Biochemist: A methionine sits in one of the loops at this site on the target, a YbhB/YbcL family Raf kinase inhibitor-like protein from Caulobacterales. A 66-residue minibinder lies against it.

The target is MSSPAHSGETITIFKVEPRDESGLVVMSPSQAPDGRLADRHSAYHENLSPPITWTEVEGAECYALIVEDPDAPMEKPFVHWMIWNIPAEAGGLPEGVPQAQYIDPPHPIIQGRNDADDYGWFGPRPPAGHGVHRYYFQVFALDQRLEVGPDTPLHELLNILKGHTIAQGEMMATYEAPRRQ

The starting binder is MKKSFFFFNFSFSPEDEEEYLEQFLFFIEELIILILESSDPKEPLKLIKFLFRNIKNFLEFVKEKK

Structural biologist: That is Met27, which meets the binder's first helix; a second helix and an N-terminal loop cover neighbouring patches. Every structure and outcome here is a prediction, untested by experiment.

Biochemist: Is the L34K mutant predicted to bind worse than the starting design, our parent?

Structural biologist: No, it is about equivalent. Leu34, in the first helix, only grazes the target's Val25 and Met27. Lysine packs against both, presumably through its hydrocarbon stem, but the parent stays.

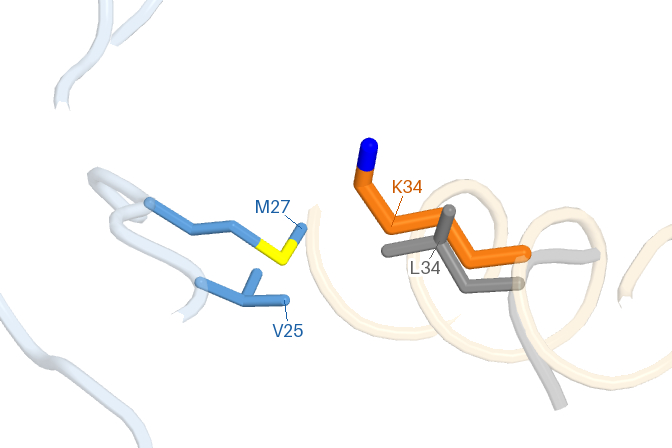
L34K beside the target's Val25 and Met27, with the old side chain gray, the new one orange and target residues blue. Here and below, any dashes link polar atoms that lie close in one sampled model; the discussion ignores those that don't recur across predictions.

Biochemist: Is F6Y with E30R an upgrade?

Structural biologist: Yes, a predicted upgrade, and the new parent. Glu30 in the first helix hardly reaches the target's Met27, whereas the longer arginine packs on it and hydrogen-bonds to Gln31 and the Ser28 backbone. In the binder's loop, Phe6 rests on the target's Pro29 and Pro51, while tyrosine merely brushes Pro94. The binder's Glu19 loses its salt bridge to Arg40. Arginine's new bonds plausibly help, though neither swap is isolated.

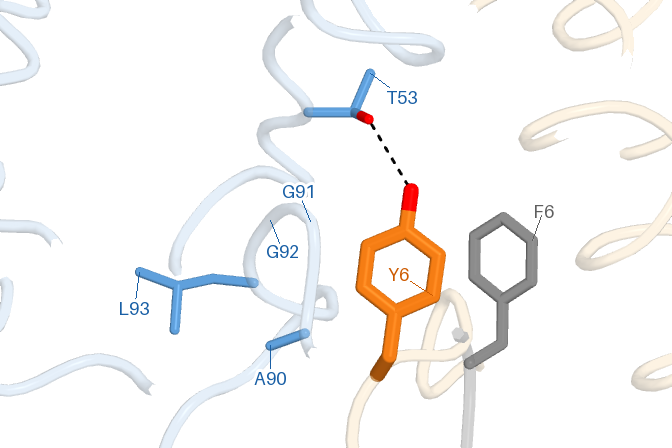
F6Y, with the old binder laid onto the new pose, near the target's Thr53, Ala90, Gly91, Gly92 and Leu93.

Biochemist: Does F5M with L47V enhance binding?

Structural biologist: No, predicted binding drops sharply. In the parent, the loop's Phe5 lies against the target's Ala90 and Ile109, and the second helix's Leu47 against Val25. The mutant cannot be placed reliably, so losing the ring, shortening the leucine, or both could be responsible.

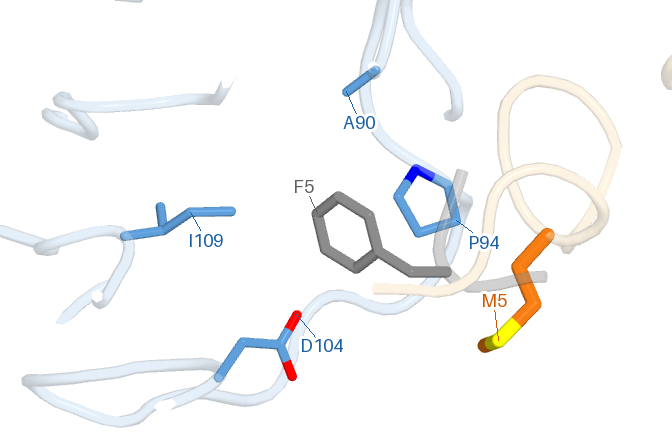
F5M, with the mutant laid onto the parent's pose, near the target's Ala90, Pro94, Asp104 and Ile109.

Biochemist: Tell me plainly whether Y6F with F27I helps or harms.

Structural biologist: It harms predicted binding badly, leaving no trustworthy pose. The parent's Tyr6 has little contact, but Phe27 in the first helix spreads across the target's Met27, Ser28, Pro29 and Thr53. A smaller, branched isoleucine may not cover that surface, though the missing tyrosine hydroxyl could also matter.

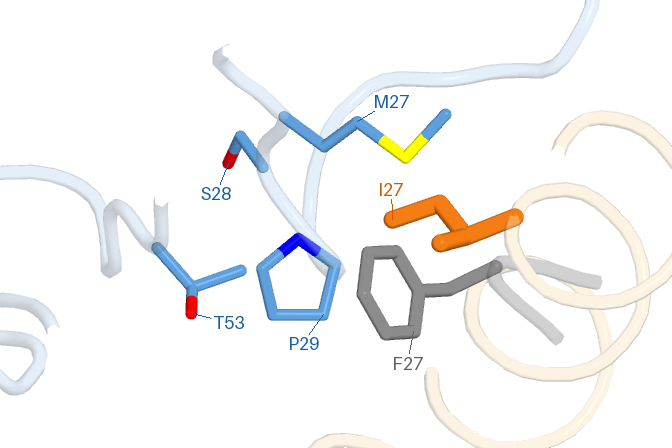
F27I beside the target's Met27, Ser28, Pro29 and Thr53.

Biochemist: Can K46A out-bind the parent?

Structural biologist: Yes, it is predicted to, and it becomes the parent. Lys46 in the second helix has no lasting contact, and alanine just skims the target's Thr55. However, the binder repositions: its Tyr6 now packs on Pro98 and Ile103, and its Phe7 on Glu89, while its Arg53 and Asn54 lose some packing. Removing a long, charged side chain may permit that seating.

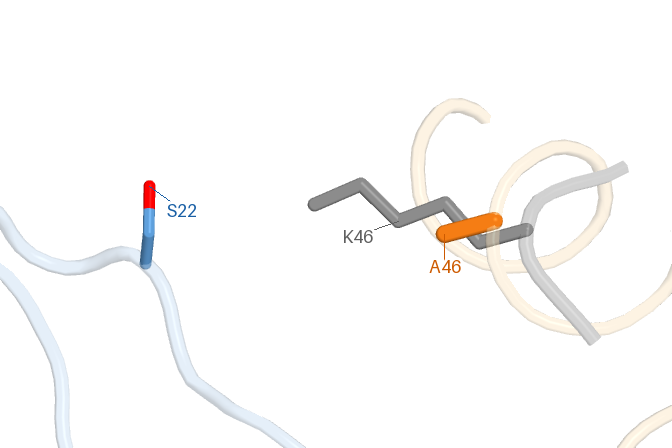
K46A near the target's Ser22.

Biochemist: Is the mutant with S4N and N54Q worse at binding?

Structural biologist: Yes, far worse in the prediction. In the second helix, glutamine hydrogen-bonds to and packs on the target's Thr53, which Asn54 scarcely reaches. In the loop, Ser4 has no stable partner and asparagine grazes Pro94. But the pose moves, bringing the binder's Met1 onto Leu93, Pro94 and Val97 and undoing the new packing of its Tyr6 and Phe7. That loss may outweigh the added bond.

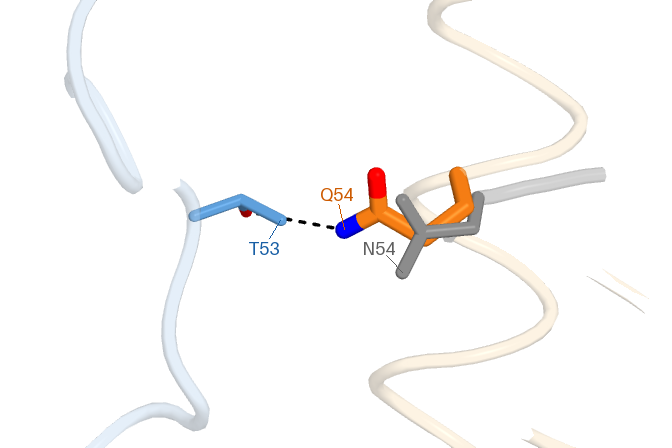
N54Q beside the target's Thr53.

Biochemist: Would A46E with L47V be an upgrade?

Structural biologist: No, a steep predicted downgrade, with no dependable pose. The binder's Ala46 lies by Thr55, where an acid might be repelled by the neighbouring Glu56. Valine may also be too short to replace leucine against the target's Val25. Both mutants carrying L47V fare badly, but each has another swap.

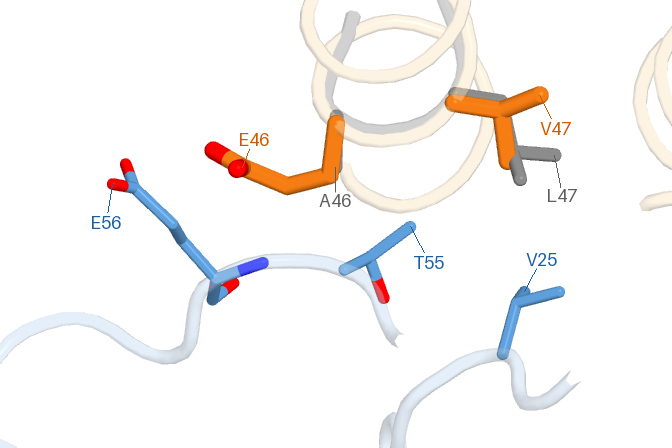
A46E and L47V near the target's Val25, Thr55 and Glu56.

Biochemist: Does E17L with V62L strengthen binding?

Structural biologist: No, it greatly reduces predicted binding. These positions, in the first and second helices respectively, make no steady target contact before or after. Yet the pose changes, and the binder's Tyr6 and Phe7 lose their packing. Local contacts don't explain why.

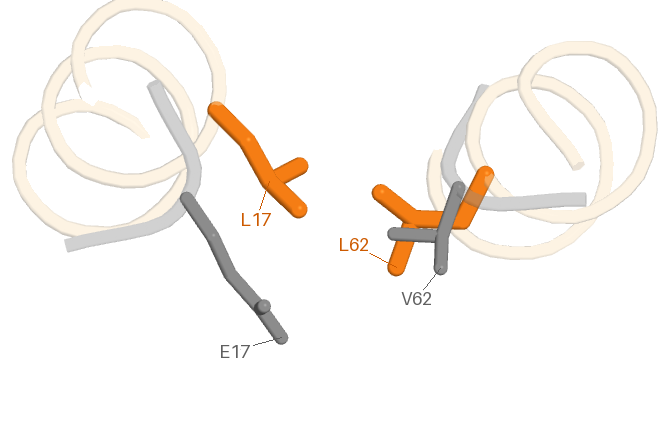
E17L and V62L, with the old binder laid onto the new pose and no target residue close enough to draw.

Biochemist: Does L31I with N54Q help or harm?

Structural biologist: It helps predicted binding, and both swaps carry forward. Isoleucine in the first helix keeps leucine's hydrophobic contact with the target's Met27. Gln54, a carbon longer than asparagine, again hydrogen-bonds to Thr53, although the binder's Phe27 and Arg53 let go of that threonine and its Phe50 leaves Met27. Neither swap earns sole credit, but N54Q is evidently tolerable, which casts suspicion on S4N in the earlier pairing.

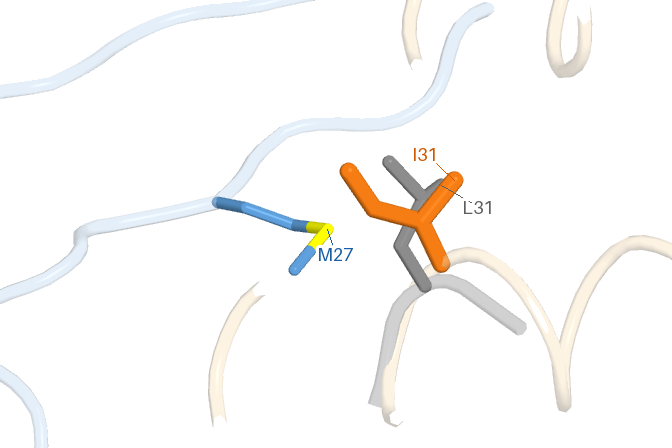
L31I beside the target's Met27.

Biochemist: Can P14F beat this parent?

Structural biologist: No, it is predicted to fall far short. Neither residue holds onto the target from this loop position just before the first helix. The binder shifts, its Ser4 losing a hydrogen bond the parent makes to Asp104, and its Tyr6 leaving Pro98 and Ile103. Proline's rigidity may help orient the loop.

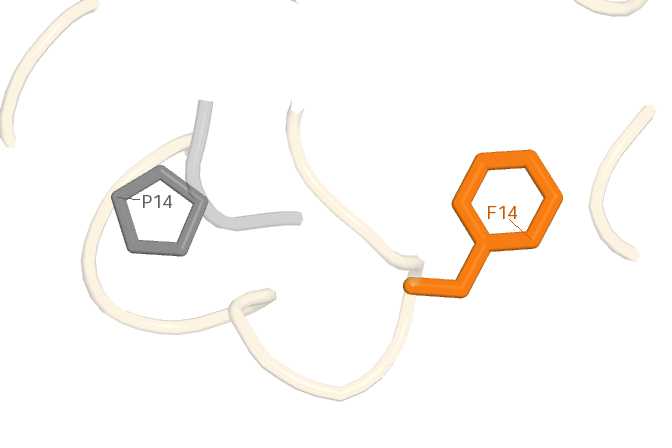
P14F, with the old binder laid onto the new pose and no target residue within drawing range.

Biochemist: Is F8V a worse binder than the parent?

Structural biologist: Yes, much worse, as modelled. The loop's Phe8 nestles among the target's Pro29, Pro51, Ile52, Thr53, Gly92 and Leu93, with a backbone-to-backbone hydrogen bond to Ala90. Valine only brushes Pro94 and Glu95, and the binder's Ser4 and Tyr6 lose their partners as the pose moves. The large ring probably anchors the loop in a pocket valine cannot fill.

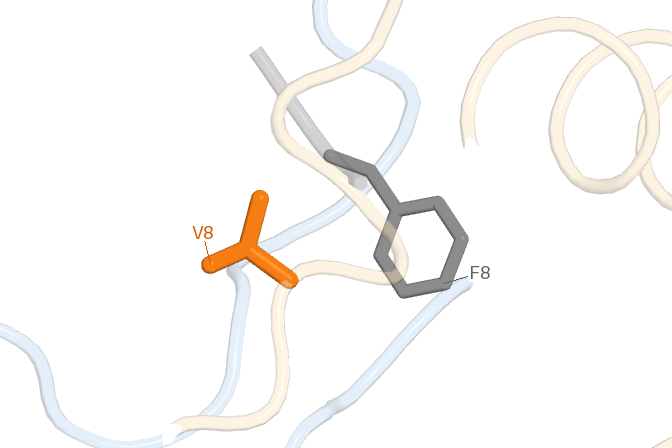
F8V, with the old binder laid onto the new pose and no target residue near enough to show.

Biochemist: Is P44K an upgrade?

Structural biologist: No, a predicted downgrade. Neither proline nor lysine engages the target from this spot early in the second helix. The binder shifts, its Arg53 gaining a bond to the Gly91 backbone while its Ser4 and Tyr6 lose their holds. Proline may help shape the start of the helix.

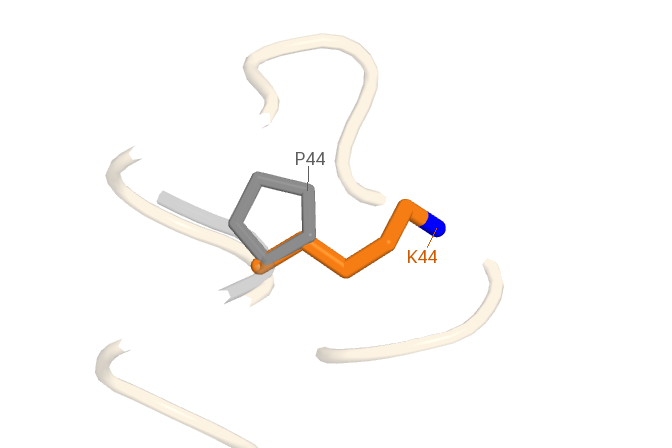
P44K, with no target residue close enough to draw.

Biochemist: Does E22K enhance binding?

Structural biologist: No, computed binding falls steeply. This first-helix position has no steady target contact with either charge, yet the pose changes and the same Ser4 and Tyr6 contacts go. The charge reversal might disturb the binder itself, but the contacts offer no cause.

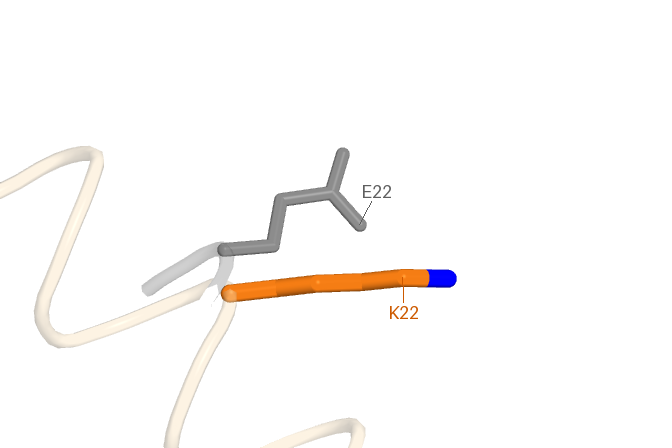
E22K, with no target residue within drawing range.

Biochemist: Plainly, does L34K help or harm on the current parent?

Structural biologist: It harms predicted binding severely. As before, lysine packs on the target's Val25 and Met27, which leucine only skims. This time the binder shifts: its Met1 reaches Pro94 and Asp104, its Ser4 loses Asp104, and its Tyr6 trades Pro98 and Ile103 for Gly92. A swap that is neutral in one background can be costly in another.

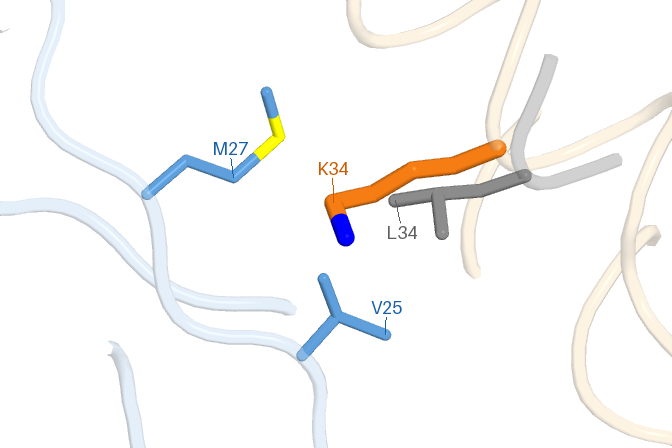
L34K beside the target's Val25 and Met27.

Biochemist: Can F12L out-bind the parent?

Structural biologist: No, the prediction puts it far behind. The loop's Phe12 lightly touches the target's Pro29 and Arg40, and leucine keeps neither contact. The binder's Leu34 settles on Met27, but its Ser4 and Tyr6 again lose their partners. The ring may support the loop's shape more than its slight contact suggests.

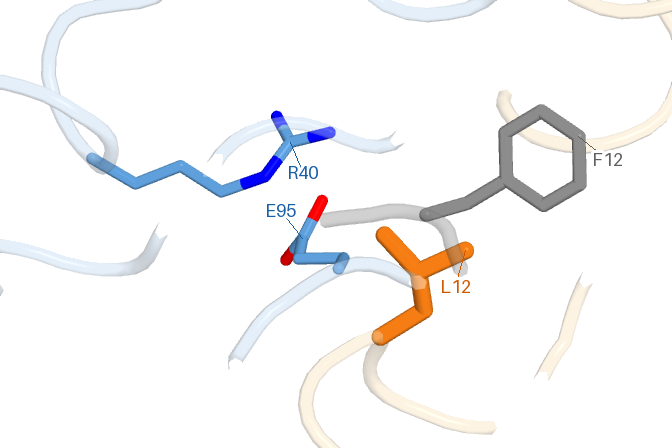
F12L, with the old binder laid onto the new pose, near the target's Arg40 and Glu95.

Biochemist: Which design comes out best overall?

Structural biologist: The one carrying F6Y, E30R, L31I, K46A and N54Q, with a confidently modelled interface and far better predicted binding than the start.

Its sequence is MKKSFYFFNFSFSPEDEEEYLEQFLFFIERIIILILESSDPKEPLALIKFLFRQIKNFLEFVKEKK

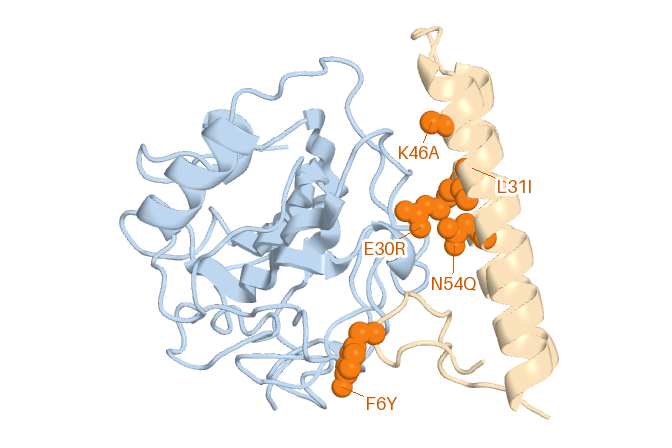
The final complex, with the target pale blue, the binder pale orange and side chains that differ from the start as orange spheres.

Biochemist: So what does this target want from a binder?

Structural biologist: The predictions favor an aromatic-rich loop: Phe8 in the pocket lined by the target's Pro29, Pro51 and Leu93, Tyr6 on Pro98 and Ile103, and Phe7 on Glu89 and Ala90. Beside them, the binder's small, polar Ser4 and Ser11 bond to Asp104 and Glu95.

From the first helix, they favor hydrophobic Phe27 and Ile31 around the target's Met27, with the long donor Arg30 reaching Ser28 and Gln31. From the second, they favor a small Ala46, Leu47 against Val25, Phe50 across Thr53 to Thr55, and Arg53 and Gln54 bonding to the Trp54 backbone and Thr53 respectively.

They argue against shrinking the binder's Phe8 or Phe12, replacing its Pro14 or Pro44, or adding lysine at 22 or 34 in this design. Even distant swaps can unseat the loop, and a gained contact seems worth little when that happens.